A proline in a strand of the Lysinibacillus head decoration protein sits between a glutamate and a pair of alanines, close to loops rich in tyrosine. This surface is the target for a helical minibinder of 93 residues. All structures and binding outcomes described here come from computation, not from experiment.

Target sequence: MPITNYPDYMQPAGKAGQLSSYQDYTADTYAVEATVPFGAAVQLNDTGTAIKPIATGGTVIGIALAQNIHDYVEKKDDQNYPVGEPAAIVKRGRIFVVAGGDVINGQAVKVDPATQKFTVDGSVEVKNAVFKANATADQLVEIEINLP

Starting binder: QTLAELARQLGESEEDARKLVRFSLRVFGPGMSRRNSRLFVEMLAADPRAQREAQAEYRAFKERGGARVSHKEVRRKARYVRRAYRRHWRRHQ

Predicted structure:
């Protein structure tokens, strides 16, 4: 019953930024320079010391991991990492994101910076990432990522 | 309340205690349920060594300007924190 990442795992509620499995992932924590929604693709700031949502021309370094803890420490907007707070960013694993159009299992992953939705035709590539299911616009869809 | 008690024990404002808790949950317990997050915070309020180790890692994060923190490395350096949490969790089953 208990897992090695101890016993905190938890049936996903099915929201953007939730991992599909907490047994096989890599994540790092960064300070936030600009508000990061759960499930958003992120890039480093100009100095490489903090993160912000992906912009056109940027490089995706990971996906923002959703948090479920908020009885004690929540701000009212429990869908974002606010400026100046630590954010957990998934680099490798399987994670749910919002589709921005029709996607098919096995297709390469891109993201539209304006919407933070994941597509086959967005302007920014998520390297080493594939859709793991079929979905249509605005549905949650699993992607698998393997970023350095 | 538990956050106010943690702040008092640390000699910090409630806001600073909240920041420590957010950092600690990001690194030690990403994806924890609401109940398990509560147990984690209760453990921090009850365990001075866990407080010191979590606070040391949070201060290092701030001193580096919020630069990347590897969850694997912090969990290794401050492994008592997760051990204390597991002990506390078991007591409340």
């Amino acid at each position: 019953m208990p897992i090695t990442n101890y016993p905190d795992y938890m049936q996903p509620a099915g929201k953007a930024g939730q991992l599909s499995s907490y047994q096989d992932y890599t994540a790092d924590t960064y300070a936030v320079e600009a508000t990061v929604p759960f499930g958003a693709a992120v890039q480093l700031n100009d100095t490489g010391t903090a993160i912000k949502p992906i912009a056109t021309g940027g490089t995706v370094i990971g996906i923002a991991l959703a948090q479920n803890i908020h009885d004690y420490v929540e701000k009212k907007d429990d869908q974002n990492y606010p400026v100046g707070e630590p954010a957990a960013i998934v680099k490798r694993g399987r994670i749910f994101v919002v589709a921005g159009g029709d996607v098919i299992n096995g297709q390469a992953v891109k993201v539209d910076p304006a919407t933070q939705k994941f597509t086959v035709d967005g302007s920014v590539e998520v390297k080493n990432a594939v859709f793991k299911a079929n979905a249509t616009a605005d549905q949650l869809v699993e992607i698998e990522i393997n970023l350095p | 309340q538990t956050l106010a008690e943690l702040a008092r024990q640390l000699g910090e404002s409630e806001e600073d205690a909240r920041k420590l808790v957010r950092f600690s949950l990001r690194v030690f317990g990403p994806g924890m349920s609401r109940r398990n997050s509560r147990l984690f915070v209760e453990m921090l309020a009850a365990d001075p060594r866990a407080q010191r180790e979590a606070q040391a890692e949070y201060r290092a994060f701030k001193e580096r300007g919020g630069a990347r923190v590897s969850h694997k490395e912090v969990r290794r350096k401050a492994r008592y924190v997760r051990r204390a949490y597991r002990r506390h969790w078991r007591r409340h089953q």

The proline is target P86, which the binder meets with F23 and R26 from helix 2 and F61 from helix 4. Each candidate alters the parent sequence, meaning the best binder so far, and is compared with it.

The first candidate makes two changes in helix 2, R18Q and R26M. R18 rests on target V73, while R26 lies against target Q67, Y81 and P86 and hydrogen bonds to the P86 backbone. The pair is predicted to be harmful. Q18 bonds to the backbone of target Y72, and M26 extends its packing to target A87 and A88. Methionine cannot donate arginine's hydrogen bond, however, which may outweigh those gains.

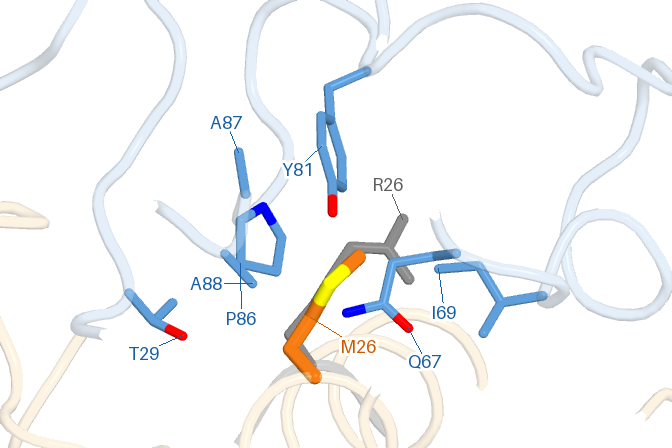
R26M near target Q67, Y81 and P86, with the old side chain gray, the new one orange and target residues blue. Only one of the repeated predictions is pictured each time, with dashes for its possible hydrogen bonds; only those that persist from model to model count as bonds in the text.

Next come V21S, F61L and A67I. V21 touches target V73, F61 covers target T29, Y30, A31 and P86, and loop residue A67 grazes target T29 and T49. The combination is predicted to be severely damaging, and no reliable complex emerges. Losing the broad ring of F61 is a plausible cause, though it is not tested alone.

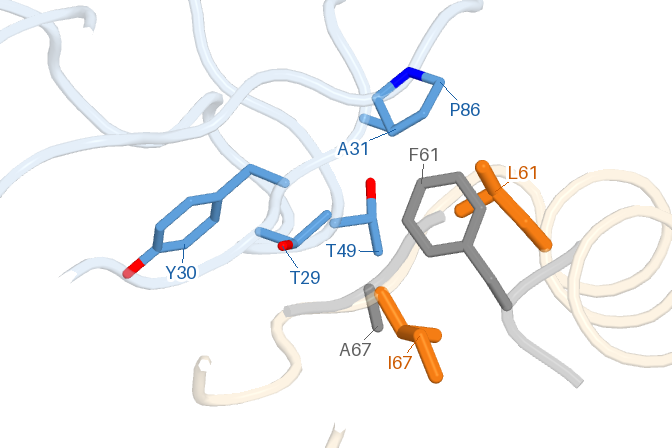
F61L and A67I beside target T29, Y30, A31, T49 and P86.

Another candidate combines L3I, F23Q and H71A. L3 in helix 1 brushes target Y72, and F23 sits on target T29 and P86. H71 in helix 5 lies along target A27 to T29, hydrogen bonding to T29. These changes are predicted to be very harmful, leaving the binder without a dependable placement. Two rings that meet target T29 vanish together, and either loss could matter.

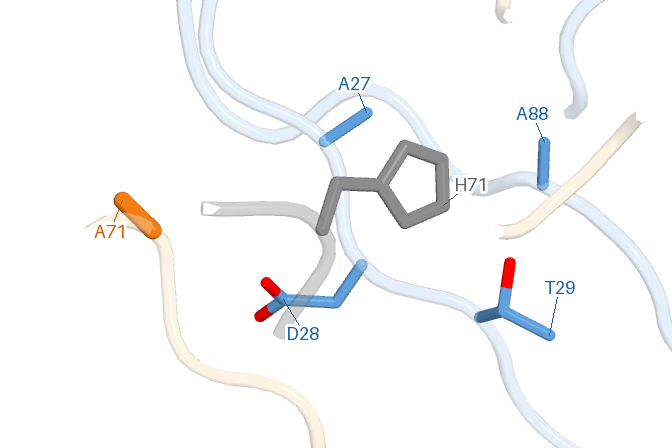
H71A near target A27, D28 and T29, with the variant laid onto the earlier design's pose.

R22H, R34Q and R68A each replace a salt-bridging arginine. R22 pairs with target E85, R34 in helix 3 with target D71, and loop residue R68 with target D28. The set is predicted to be advantageous and becomes the parent sequence. H22 hydrogen bonds to target E85 and packs against P86, Q34 meets target N68, and A68 retains contact with target Y30. Exposed salt bridges often contribute little, so shorter side chains may serve better here, although no single change can be credited.

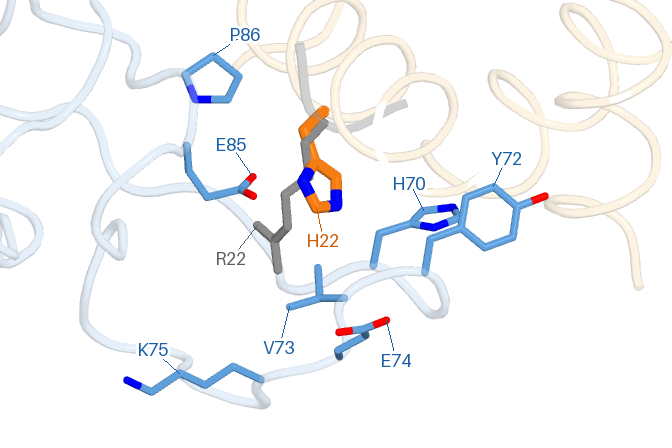
R22H beside target V73, E85 and P86.

L3F, A67F and A68F introduce phenylalanines. L3 now rests on target Y72, A67 skims target T29, G48 and T49, and A68 touches target Y30. Together they are predicted to be damaging. F3 keeps the Y72 contact, F67 reaches target T49 and bonds through its backbone to A31, and F68 covers target D28 and Y30. Meanwhile, binder F23 loses target T29 and P86, and H22 also leaves P86. The added bulk may pull helix 2 from its seat.

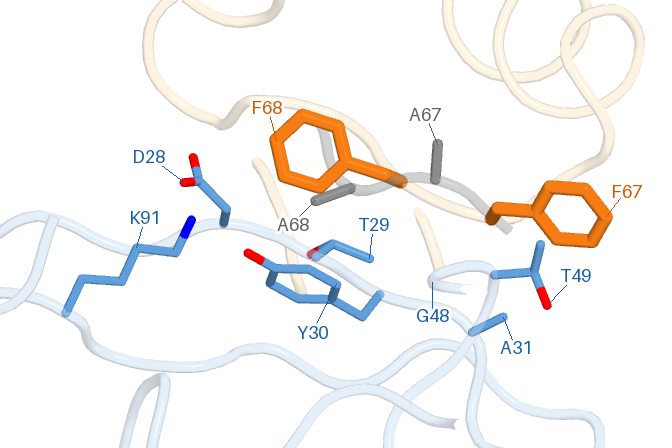
A67F and A68F near target D28, Y30, A31 and T49.

The following candidate carries H22R, G31E and V41I. H22 contacts target E85 and P86, loop residue G31 lies loosely near target Y22 and its neighbors, and V41 in helix 3 touches target Y72. The result is predicted to be harmful. R22 recovers the E85 salt bridge but gives up P86, while E31 meets target Y22 and I41 stays on Y72. This fits a preference for histidine at binder position 22, without isolating it.

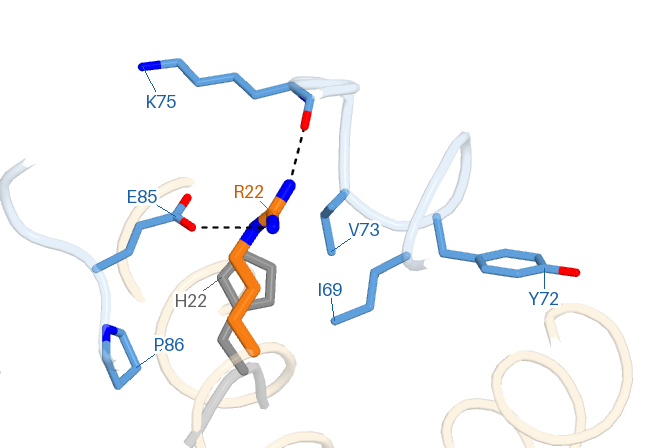
H22R near target E85 and P86.

F23V, L25H and M32F alter helix 2 and the loop after it. F23 lies at target T29 and P86, L25 touches target H70, and the M32 backbone bonds to target N68. The trio is predicted to be highly damaging, with no convincing bound arrangement. Both candidates that replace F23 behave this way, suggesting that its ring matters, though each carries other changes.

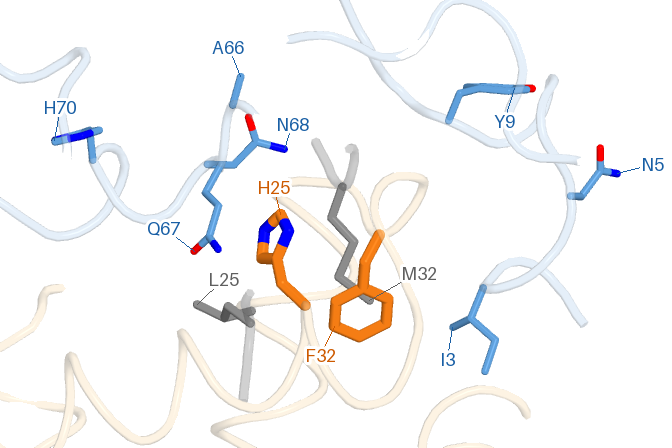
L25H and M32F near target Q67, N68 and H70.

G31V adds a side chain where glycine only grazes target Y9, M10, Q11, Y22 and Q67. It is predicted to be tolerated, and the parent sequence stays. Valine packs against target Y22 and L65, so there seems to be room here but little reward for filling it.

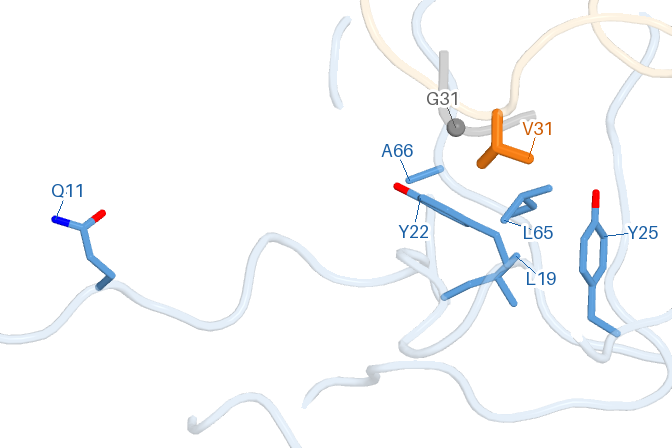
G31V beside target Y22 and L65.

R18N shortens a helix 2 residue that, in this parent sequence, scarcely reaches target Y72. This single change is predicted to be very harmful. N18 makes only faint contact with target Y72 and V73, and binder R26 gains a salt bridge to target E85. The contacts do not explain so large an effect; lost positive charge or asparagine's poor fit to helices might.

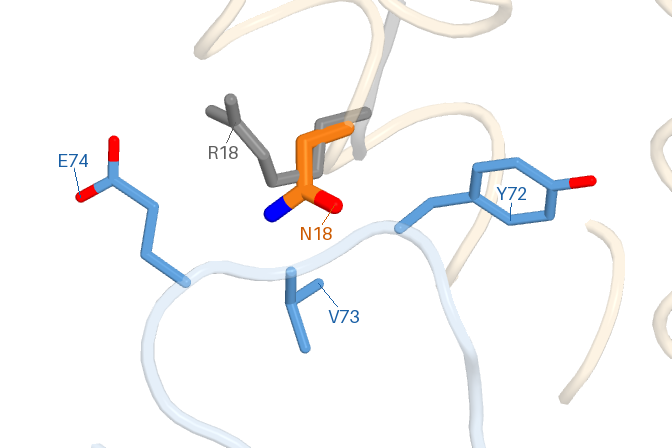
R18N near target Y72, V73 and E74.

G31N revisits the loosely placed glycine, while W89A removes a helix 6 ring that rests on target Y9. The pair is predicted to be harmless, but brings no gain and is not retained. N31 touches target Y22, and A89 has no lasting contact. The tryptophan appears dispensable, unless new interactions, such as a backbone bond from binder A67 to target T49, compensate.

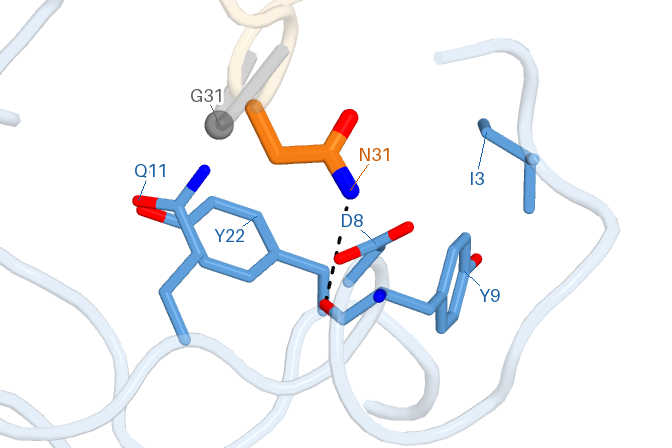
G31N near target Y9, Q11 and Y22.

M32N and R75I affect two hydrogen-bonding residues: M32, whose backbone engages target N68, and R75 in helix 5, which engages target Y25. This candidate is predicted to be damaging. N32 merely skims the target, and I75 makes no consistent contact. Both bonds disappear, and either could account for the decline.

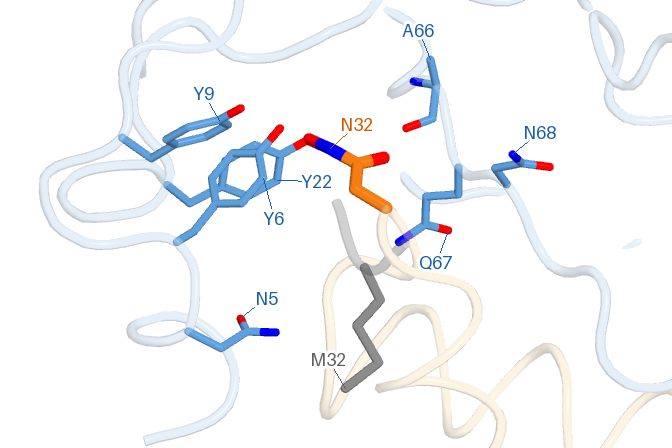
M32N near target Y22, Q67 and N68.

T2S, R38M and H71R are then tried together. T2 in helix 1 hardly touches target Y72, and R38 in helix 3 has no persistent partner. H71 packs along target A27 to T29, with a backbone bond to A27 and a hydrogen bond to T29. The changes are predicted to be severely harmful, and the complex cannot be modelled with confidence. H71 is the likeliest cause, since its replacement by either a small or a long side chain accompanies this result.

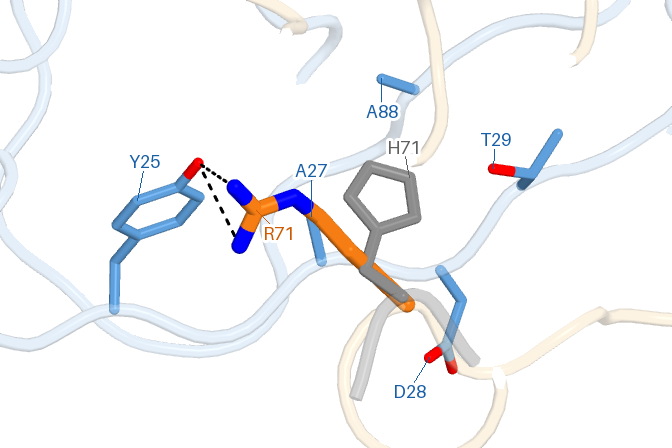
H71R beside target A27, D28 and T29.

T2L, on its own, replaces the same threonine at the fringe of target Y72. It is predicted to be helpful and joins the parent sequence. L2 has no stable target contact, but binder R26 trades packing on target Q67 for a backbone hydrogen bond and also reaches target A87. The benefit is probably indirect, perhaps because leucine steadies the binder's helices.

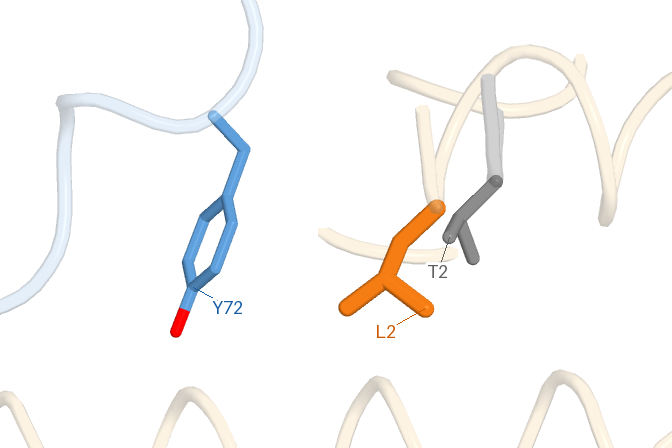
T2L near target Y72.

V21I and A68G follow. V21 no longer holds a regular target contact, while A68 lies on target D28 and Y30. The pair is predicted to be advantageous and is carried forward. I21 remains clear of the target, G68 only brushes target T29 and Y30, and binder H71 loses contact with target A88. These contacts do not explain the gain. Isoleucine may improve internal packing, or glycine may ease the loop against the target strand.

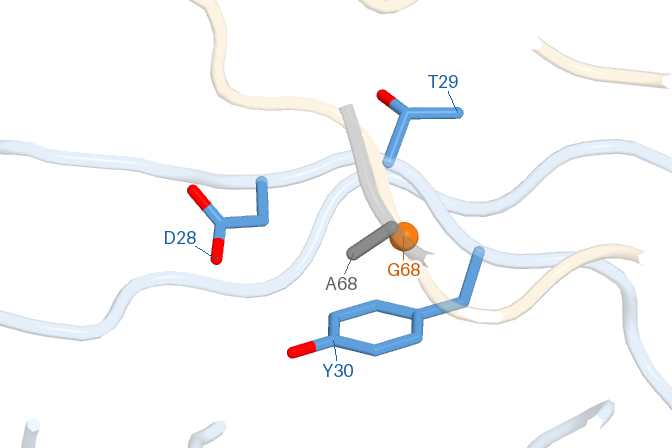
A68G beside target D28, T29 and Y30.

P30L replaces the loop proline after helix 2, which nestles against target Y22, Y25 and L65. The change is predicted to be harmful. Leucine keeps those partners and adds target Q67, but binder R26 loses its backbone bond to Q67 and its contact with target A87. Proline's rigidity may hold the end of the helix in place.

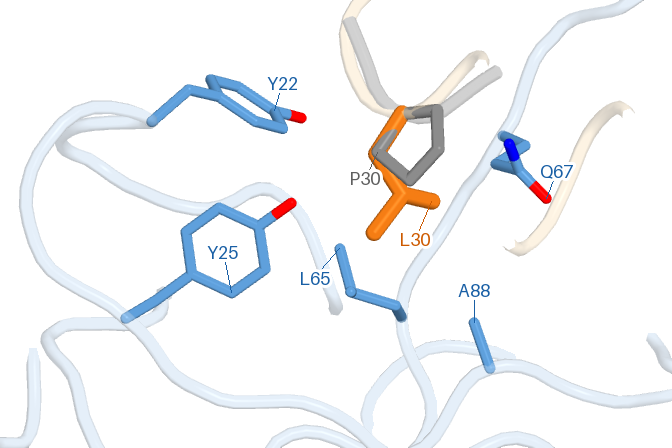
P30L among target Y22, Y25, L65 and Q67.

P30Y puts an aromatic ring at the same site, together with S70N, at a loop serine that lightly touches target A27 and D28. This combination is predicted to be damaging. The new tyrosine bonds to the backbone of target L19 and packs on L19, Y22 and L65, while N70 bonds to target D28. Binder R26 suffers the same losses as with P30L, again suggesting that proline supports the local geometry.

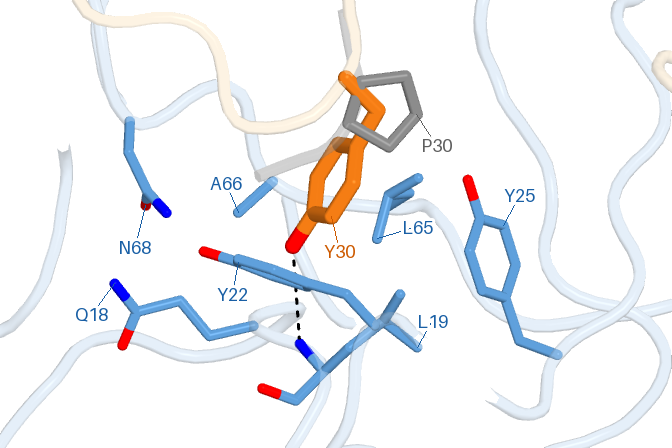
P30Y near target L19, Y22 and L65.

The best design overall carries T2L, V21I, R22H, R34Q and R68G. It is predicted to bind far better than the starting binder, with a confidently modelled interface.

Final binder: QLLAELARQLGESEEDARKLIHFSLRVFGPGMSQRNSRLFVEMLAADPRAQREAQAEYRAFKERGGAGVSHKEVRRKARYVRRAYRRHWRRHQ

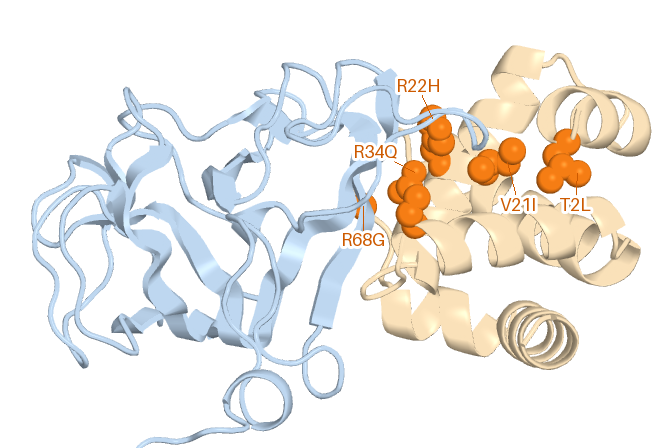
The final complex, with the target pale blue, the binder pale orange and side chains that differ from the start as orange spheres.

The predictions favor a binder that covers target T29 and P86 with the aromatic rings of F23 and F61, and meets target E85 and P86 with H22. Binder R26 supplies packing and hydrogen bonds to the target backbone at N68 and P86. H71 and the V69 backbone hold the target strand from A27 to T29, while R75 bonds to target Y25. Several of these preferences rest on grouped changes and remain tentative.

Single changes give firmer support for leucine over threonine at binder position 2, proline over leucine at 30, and arginine over asparagine at 18, where the final model shows a salt bridge to target E85. Binder position 31 appears permissive, and position 68 seems to suit a small residue. The predictions argue against replacing the central rings, crowding the loop at binder positions 67 and 68, or adding contacts that disturb the seating of helix 2.